A binder at this site on Seleniivibrio acylphosphatase has to cover a helix and the neighboring strand, where hydrophobic side chains lie among acidic and basic ones. The binder here was a nanobody (VHH). All structures and binding effects below were predicted by computation, and none was measured in a laboratory.

Target sequence: MRLRARVSGRVQGVGYRASVHRRISRLNVVGYVRNMPDGSVELDVQGEKAEVEKALKEAWEGSPFSAVESVDTEELTEPSGYGSFVIER

Starting nanobody: EVQLVESGGGLVQPGGSLRLSCAASGFTIVFYEMSWVRQAPGKGLEWIGRIILFDKLDYNPSLKSLVTISRDNSKNTLYLQMNSLRAEDTATYYCARSKGSRRPSLDAMDIWGQGTTVTVSS

Backbone model:
């Protein structure tokens, strides 16, 4: 399954992408994490349901200096073209 | 095609118990904040509680001792267990989906069921 998440709060400039990438890369998922122009972070995660649940937990946890205020999710049906979980620019 | 359907309402005697169900289709409930809300006749909406990722629960303090929210992810179904029901618990009960946030908000709820009516009467 594939889940896209938009994470709002103090999530840019605080090591969020690096921390989330490190932890989610241990999971059997593919996709990306990237900063958005509006100050939010977008994740796109594809894998088995249980692995995607764990990735969403990491998105809520963030980094030591981050402060997640909300996470807006959308399930997607189209497969992604990713072979691993990466930081996108 | 995104839909919530509540069931399990009906007539119950004071002191009784009732379990409401909310079946979700078109989305996977574990990835969303799910809430129960009720509306007594002639009254406004009253938030009951929510369940979010990893079964974290958050209840209206005035109702916490009377209700239990749970979820069966394999059935994509949300539950509300109510105990020691009183006449004042007569209401239409709704389940709702919202984006996850640190504080509950009725304004964040984007999908609502049609409701199921509970009547507590002798």
């Amino acid at each position: 399954m594939r889940l896209r998440a938009r994470v709002s709060g103090r999530v840019q400039g605080v090591g969020y992408r690096a921390s989330v990438h490190r932890r989610i890369s241990r999971l059997n998922v593919v996709g990306y994490v990237r900063n958005m122009p509006d100050g939010s972070v977008e994740l796109d995660v594809q894998g088995e349901k249980a692995e995607v649940e764990k990735a969403l937990k990491e998105a809520w946890e963030g980094s030591p200096f981050s402060a997640v205020e909300s996470v807006d999710t959308e399930e997607l049906t189209e497969p992604s073209g990713y072979g691993s979980f990466v930081i996108e620019r | 095609e995104v839909q919530l359907v509540e069931s399990g309402g009906g007539l119950v005697q004071p002191g009784g118990s009732l379990r409401l169900s909310c079946a979700a289709s078109g989305f996977t409930i574990v990835f969303y904040e799910m809430s129960w809300v009720r509306q007594a006749p002639g009254k406004g909406l009253e938030w009951i509680g929510r369940i979010i990722l990893f079964d974290k629960l958050d209840y209206n303090p005035s109702l916490k001792s009377l209700v239990t929210i749970s979820r069966d992810n394999s059935k994509n179904t949300l539950y509300l267990q109510m105990n020691s029901l009183r006449a004042e618990d007569t209401a239409t009960y709704y389940c709702a989906r919202s984006k996850g946030s640190r504080r509950p908000s009725l304004d964040a709820m984007d999908i609502w069921g049609q409701g199921t009516t509970v009547t507590v009467s002798s």

Numbering is sequential along each chain and follows no antibody scheme. All changes were made in the binder.

Round 1 tested p.Phe54Tyr in CDR2, where the phenylalanine rested against target Lys57. The change was predicted to be harmless, with no gain, so the start remained the running best. Tyrosine kept that contact, suggesting its hydroxyl added little, while binder Lys99 left target Asp72.

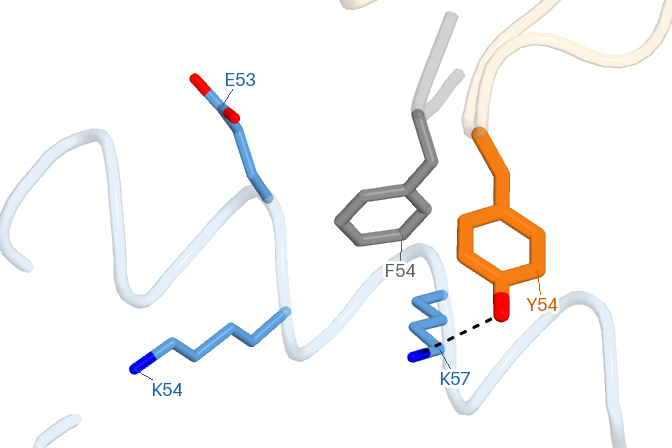
The p.Phe54Tyr site, with the old side chain gray, the new one orange, and target Glu53, Lys54 and Lys57 blue. Throughout, dashed lines are the polar contacts of just the one model drawn; the text counts only contacts that most of the models share.

Round 2 combined p.Tyr32His/p.Leu53Arg. Tyr32 in CDR1 had touched target Thr73, and Leu53 in CDR2 had lain against the target helix at Leu56 and Lys57. The calculation strongly disfavored the pair. No reliable binding pose emerged, and neither change could be blamed alone.

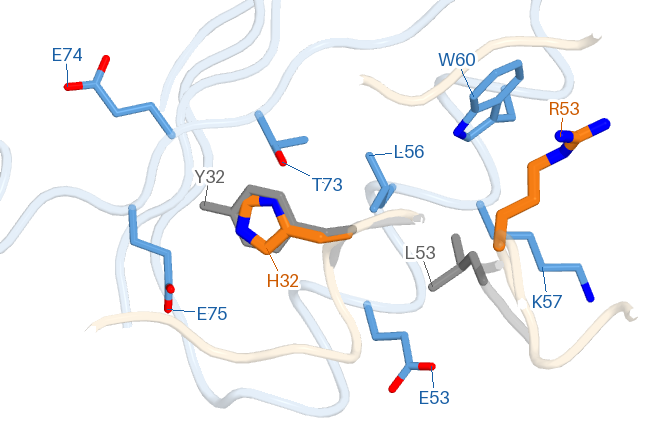
The p.Tyr32His/p.Leu53Arg sites with target Glu53, Leu56, Lys57, Trp60 and Thr73 to Glu75.

In round 3, p.Val30Arg replaced a CDR1 valine that contacted target Glu53. The calculation was indifferent, and valine stayed. Arginine formed a salt bridge with that glutamate, and binder Phe31 and Phe54 reached target Lys49 and Glu53, respectively. Phe31 also lost its contacts with target Thr73 and Glu75, perhaps cancelling the gains.

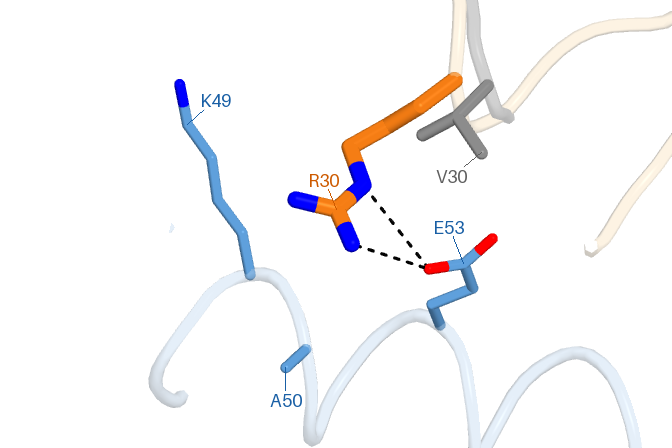
The p.Val30Arg change beside target Lys49, Ala50 and Glu53.

Round 4 exchanged the ring lying on target Lys57 for a short acid, p.Phe54Asp. This was predicted to stabilize the complex greatly and became the running best. The contacts did not explain it: aspartate sat near the like-charged target Glu53, and binder Tyr32 lost its packing against target Thr73. Attraction to the helix's lysines may have contributed.

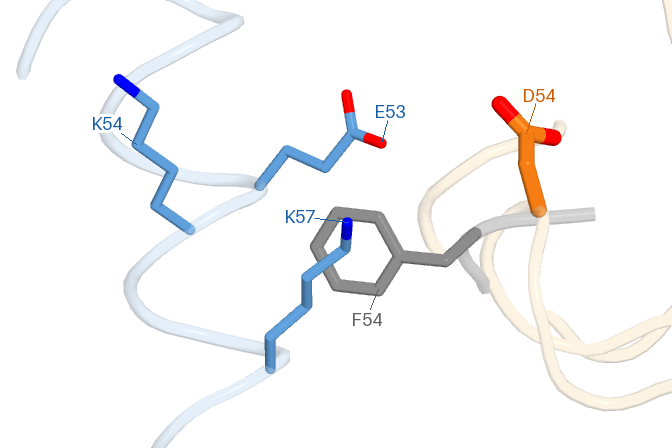
The p.Phe54Asp change with target Glu53, Lys54 and Lys57.

With Asp54 carried forward, round 5 tried p.Ile29Leu at a CDR1 residue lacking any persistent target contact. It was predicted to be harmful. Leucine made no lasting contact either, so the cause may have lain in the loop's internal packing.

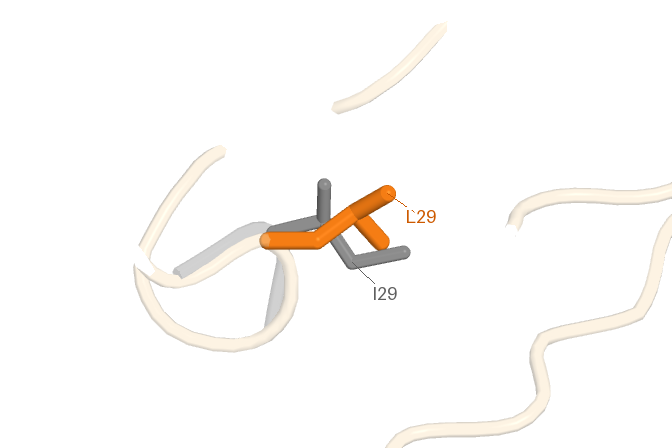
The p.Ile29Leu site, with no target residue close enough to draw.

Round 6 introduced p.Tyr32Arg. In the running best, this tyrosine lay against target Glu75 and hydrogen-bonded to it. The change was predicted to destabilize the complex severely. Arginine formed a salt bridge with target Asp72 and a hydrogen bond to the Thr73 backbone, but these apparently could not replace an aromatic ring.

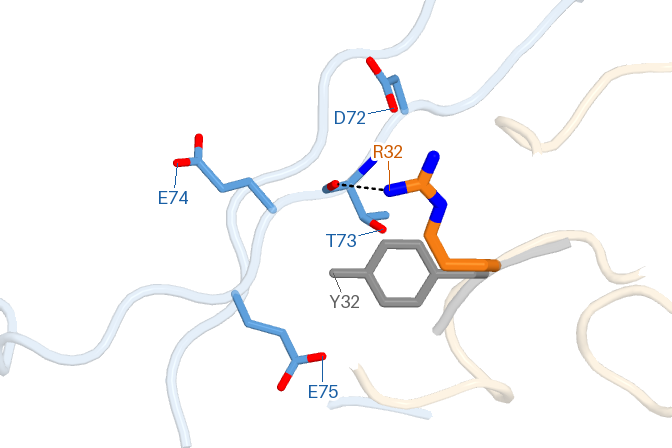
The p.Tyr32Arg change along target Asp72, Thr73, Glu74 and Glu75.

In round 7, p.Leu53Val shortened the side chain that met target Leu56 and Lys57. It was heavily disfavored by the calculation. Valine still touched both, plus target Trp60, and binder Tyr32 gained a hydrogen bond to the target Glu75 backbone. The contacts left the penalty unexplained, though branching nearer the backbone might have fitted poorly.

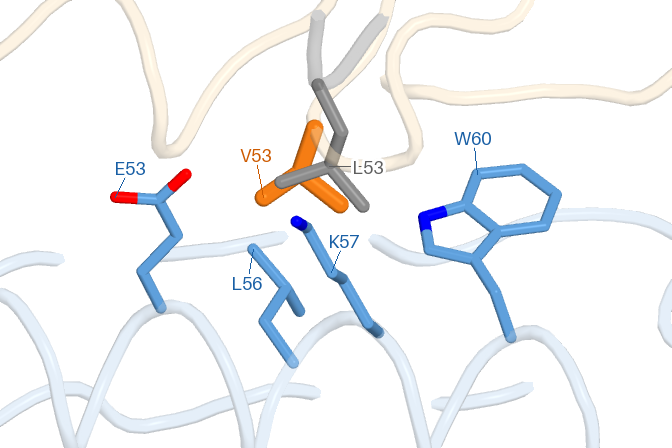
The p.Leu53Val change facing target Glu53, Leu56, Lys57 and Trp60.

Round 8, p.Asp54Asn, neutralized the binder acid near target Glu53. The calculation disfavored it. Asparagine only grazed that glutamate. Because the two side chains are similar in size, the result suggested that the negative charge was useful despite its acidic neighbor.

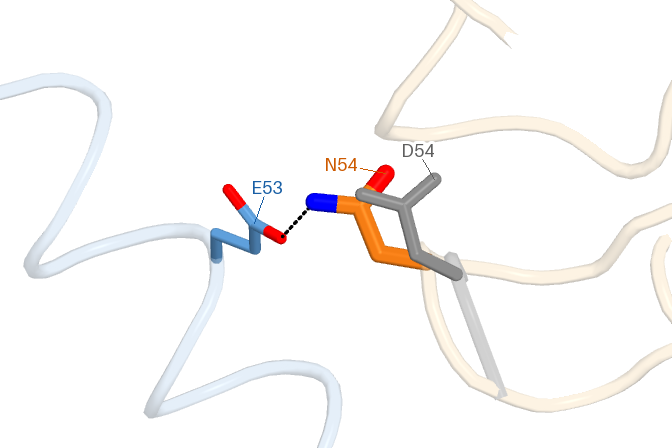
The p.Asp54Asn change near target Glu53.

Round 9 made p.Gly100Leu in CDR3, where glycine shared a backbone-to-backbone hydrogen bond with target Val71. Predicted to be helpful, it joined Asp54 in the running best. Leucine kept the bond and nestled against target Leu56, Trp60 and Val71, probably covering hydrophobic surface that glycine could not reach. Binder Lys99 gained contact with target Ser70, while binder Tyr32 lost its hydrogen bond to target Glu75.

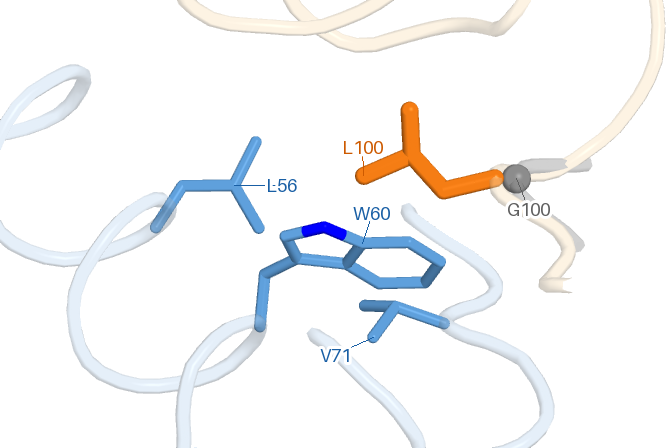
The p.Gly100Leu change among target Leu56, Trp60 and Val71.

Round 10 paired p.Ile52Met/p.Leu100His, replacing a CDR2 isoleucine on target Trp60 and the leucine on target Leu56, Trp60 and Val71. Together they were predicted to be very harmful. Both new residues touched Trp60, and histidine kept the backbone bond but lost the other packing. A salt bridge from binder Asp54 to target Lys57, by now present in the running best, also disappeared. Polar histidine may have suited the patch poorly, although its effect was not isolated.

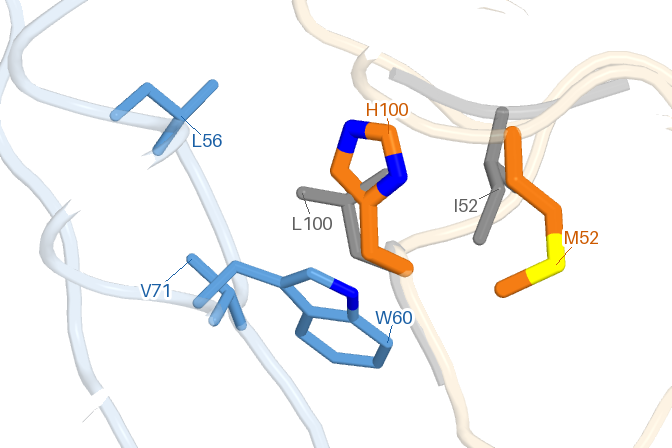
The p.Ile52Met/p.Leu100His sites with target Leu56, Trp60 and Val71.

In round 11, p.Thr28Glu altered a CDR1 threonine whose backbone and side chain hydrogen-bonded to target Glu75. The predicted effect was neutral, and threonine stayed. Glutamate kept the backbone bond and formed a salt bridge with target Lys49, a gain plausibly offset by repulsion from Glu75.

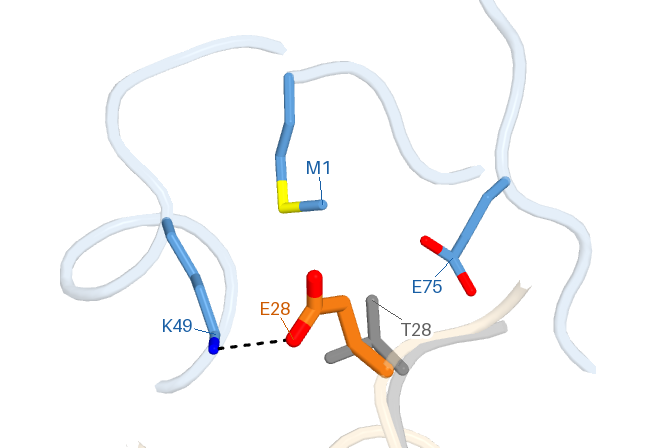
The p.Thr28Glu change with target Met1, Lys49 and Glu75.

Round 12 tested p.Val30His/p.Leu53Arg. The valine had touched target Glu53, and the leucine target Leu56, Lys57 and Trp60. The pair was predicted to destabilize the complex greatly, and the binder could not be placed with confidence. Arg53 was shared with round 2, which cast suspicion on a long, charged side chain there without isolating it.

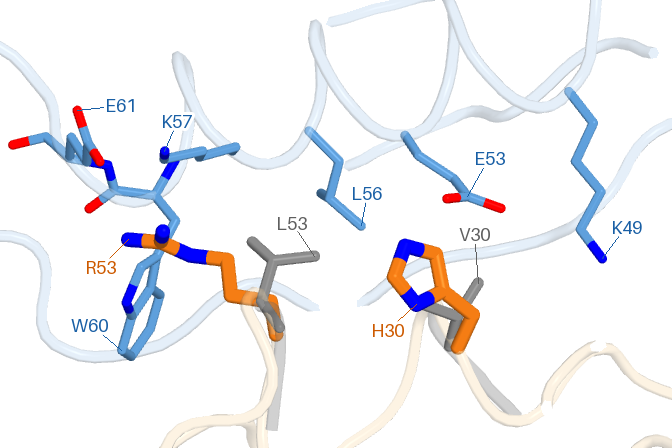
The p.Val30His/p.Leu53Arg variant laid onto the earlier design's pose, with target Lys49, Glu53, Leu56, Lys57, Trp60 and Glu61.

Round 13 applied p.Phe27Leu to a CDR1 ring that only brushed target Glu75. The calculation had no preference, leaving the running best unchanged. Leucine remained just as peripheral. New contacts from binder Thr28 to target Lys49, and from binder Tyr32 to target Thr73 and Glu75, brought no evident benefit.

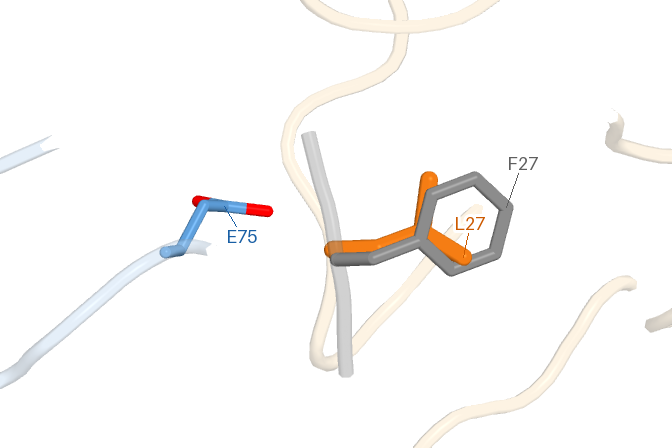
The p.Phe27Leu change near target Glu75.

Round 14 added a hydroxyl to the same ring beside target Glu75, p.Phe27Tyr. It was predicted to be harmless but was not kept. Tyrosine also made only glancing contact, consistent with a tolerant position at the rim.

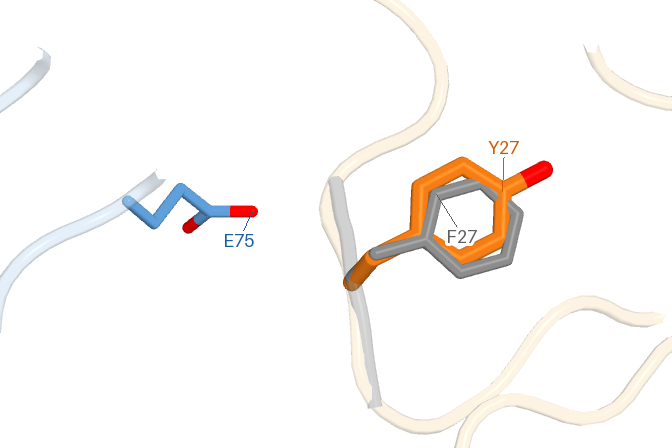
The p.Phe27Tyr change near target Glu75.

Round 15 examined p.Phe31Tyr. This CDR1 ring sat among target Met1, Leu3, Val52, Glu53, Leu56 and Glu75, with its backbone hydrogen-bonded to target Thr73. The change was disfavored by the calculation. Tyrosine retained those contacts and bonded to the target Lys49 backbone, while binder Arg102 bonded to the target Trp60 backbone. Burying a hydroxyl in this largely hydrophobic pocket may have cost more than the bonds repaid.

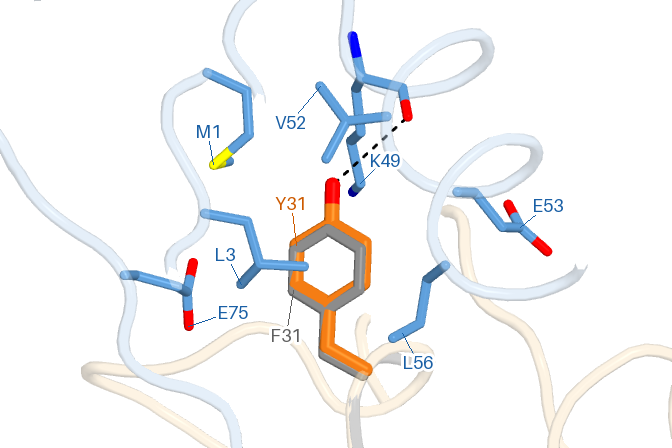
The p.Phe31Tyr change amid target Met1, Leu3, Lys49, Val52, Glu53, Leu56 and Glu75.

In round 16, p.Val30His/p.Tyr32Thr replaced the valine on target Glu53 and the tyrosine then hydrogen-bonded to the target Thr73 backbone. The combination was predicted to be harmful. Histidine contacted target Lys49 and Glu53, and binder Arg102 bonded to the target Trp60 backbone, but threonine scarcely reached Thr73. Losing tyrosine was a plausible cause, given round 6, though histidine could have contributed.

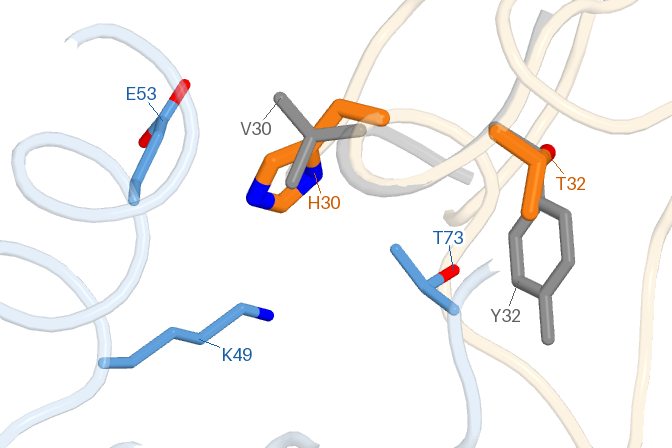
The p.Val30His/p.Tyr32Thr sites with target Lys49, Glu53 and Thr73.

Round 17, p.Leu53Gly, removed the side chain lying across target Leu56, Lys57 and Trp60. This was predicted to destabilize the complex. Glycine held no lasting contact, although binder Arg102 again bonded to the target Trp60 backbone. Together with the valine result, this suggested that the helix called for leucine's particular shape as well as its hydrophobicity.

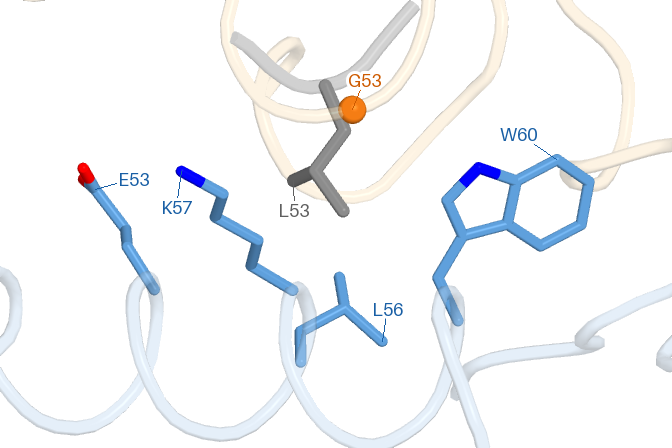
The p.Leu53Gly change opposite target Glu53, Leu56, Lys57 and Trp60.

Round 18 combined p.Leu57Thr/p.Asp110Arg, in CDR2 and CDR3 respectively, where neither original residue consistently touched the target. The calculation favored the pair, and both were kept. Neither new residue made steady contact, so the interface offered no explanation, and the credit could not be divided.

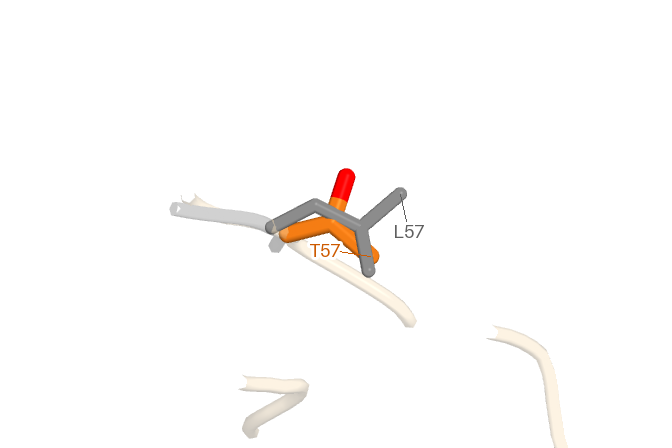
The p.Leu57Thr site, with no target residue near enough to draw.

The overall best design carried p.Phe54Asp/p.Leu57Thr/p.Gly100Leu/p.Asp110Arg. The calculation strongly favored it over the start, and its interface was modelled with confidence.

Final nanobody: EVQLVESGGGLVQPGGSLRLSCAASGFTIVFYEMSWVRQAPGKGLEWIGRIILDDKTDYNPSLKSLVTISRDNSKNTLYLQMNSLRAEDTATYYCARSKLSRRPSLDAMRIWGQGTTVTVSS

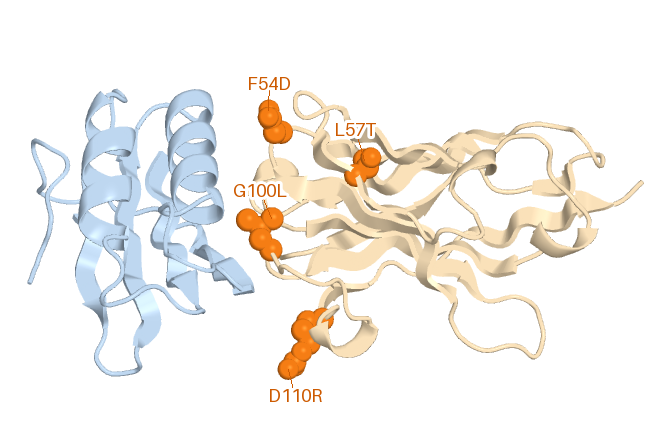
The whole final complex, with the target pale blue, the binder pale orange, and side chains that differ from the start as orange spheres.

For this target, the predictions favored a hydrophobic center on the binder: Phe31 in the pocket between helix and strands, Leu53 across the helix, and Leu100 against target Leu56, Trp60 and Val71, with binder Ile52 also meeting Trp60. Backbone hydrogen bonds tied binder residues 28, 31, 100 and 102 to target Glu75, Thr73, Val71 and Glu69, respectively. At binder position 54, aspartate was preferred to an amide or an aromatic ring, and it paired with target Lys57 in the final model.

The predictions also supported keeping binder Ile29, Tyr32 and the Thr57/Arg110 pair, although none made steady contact in that model. Binder positions 27, 28 and 30 tolerated the single changes tried, but new salt bridges from 28 or 30 brought no net gain. The calculation argued against adding a hydroxyl at binder position 31 or replacing leucine at 53 and, less certainly, against a polar side chain at 100.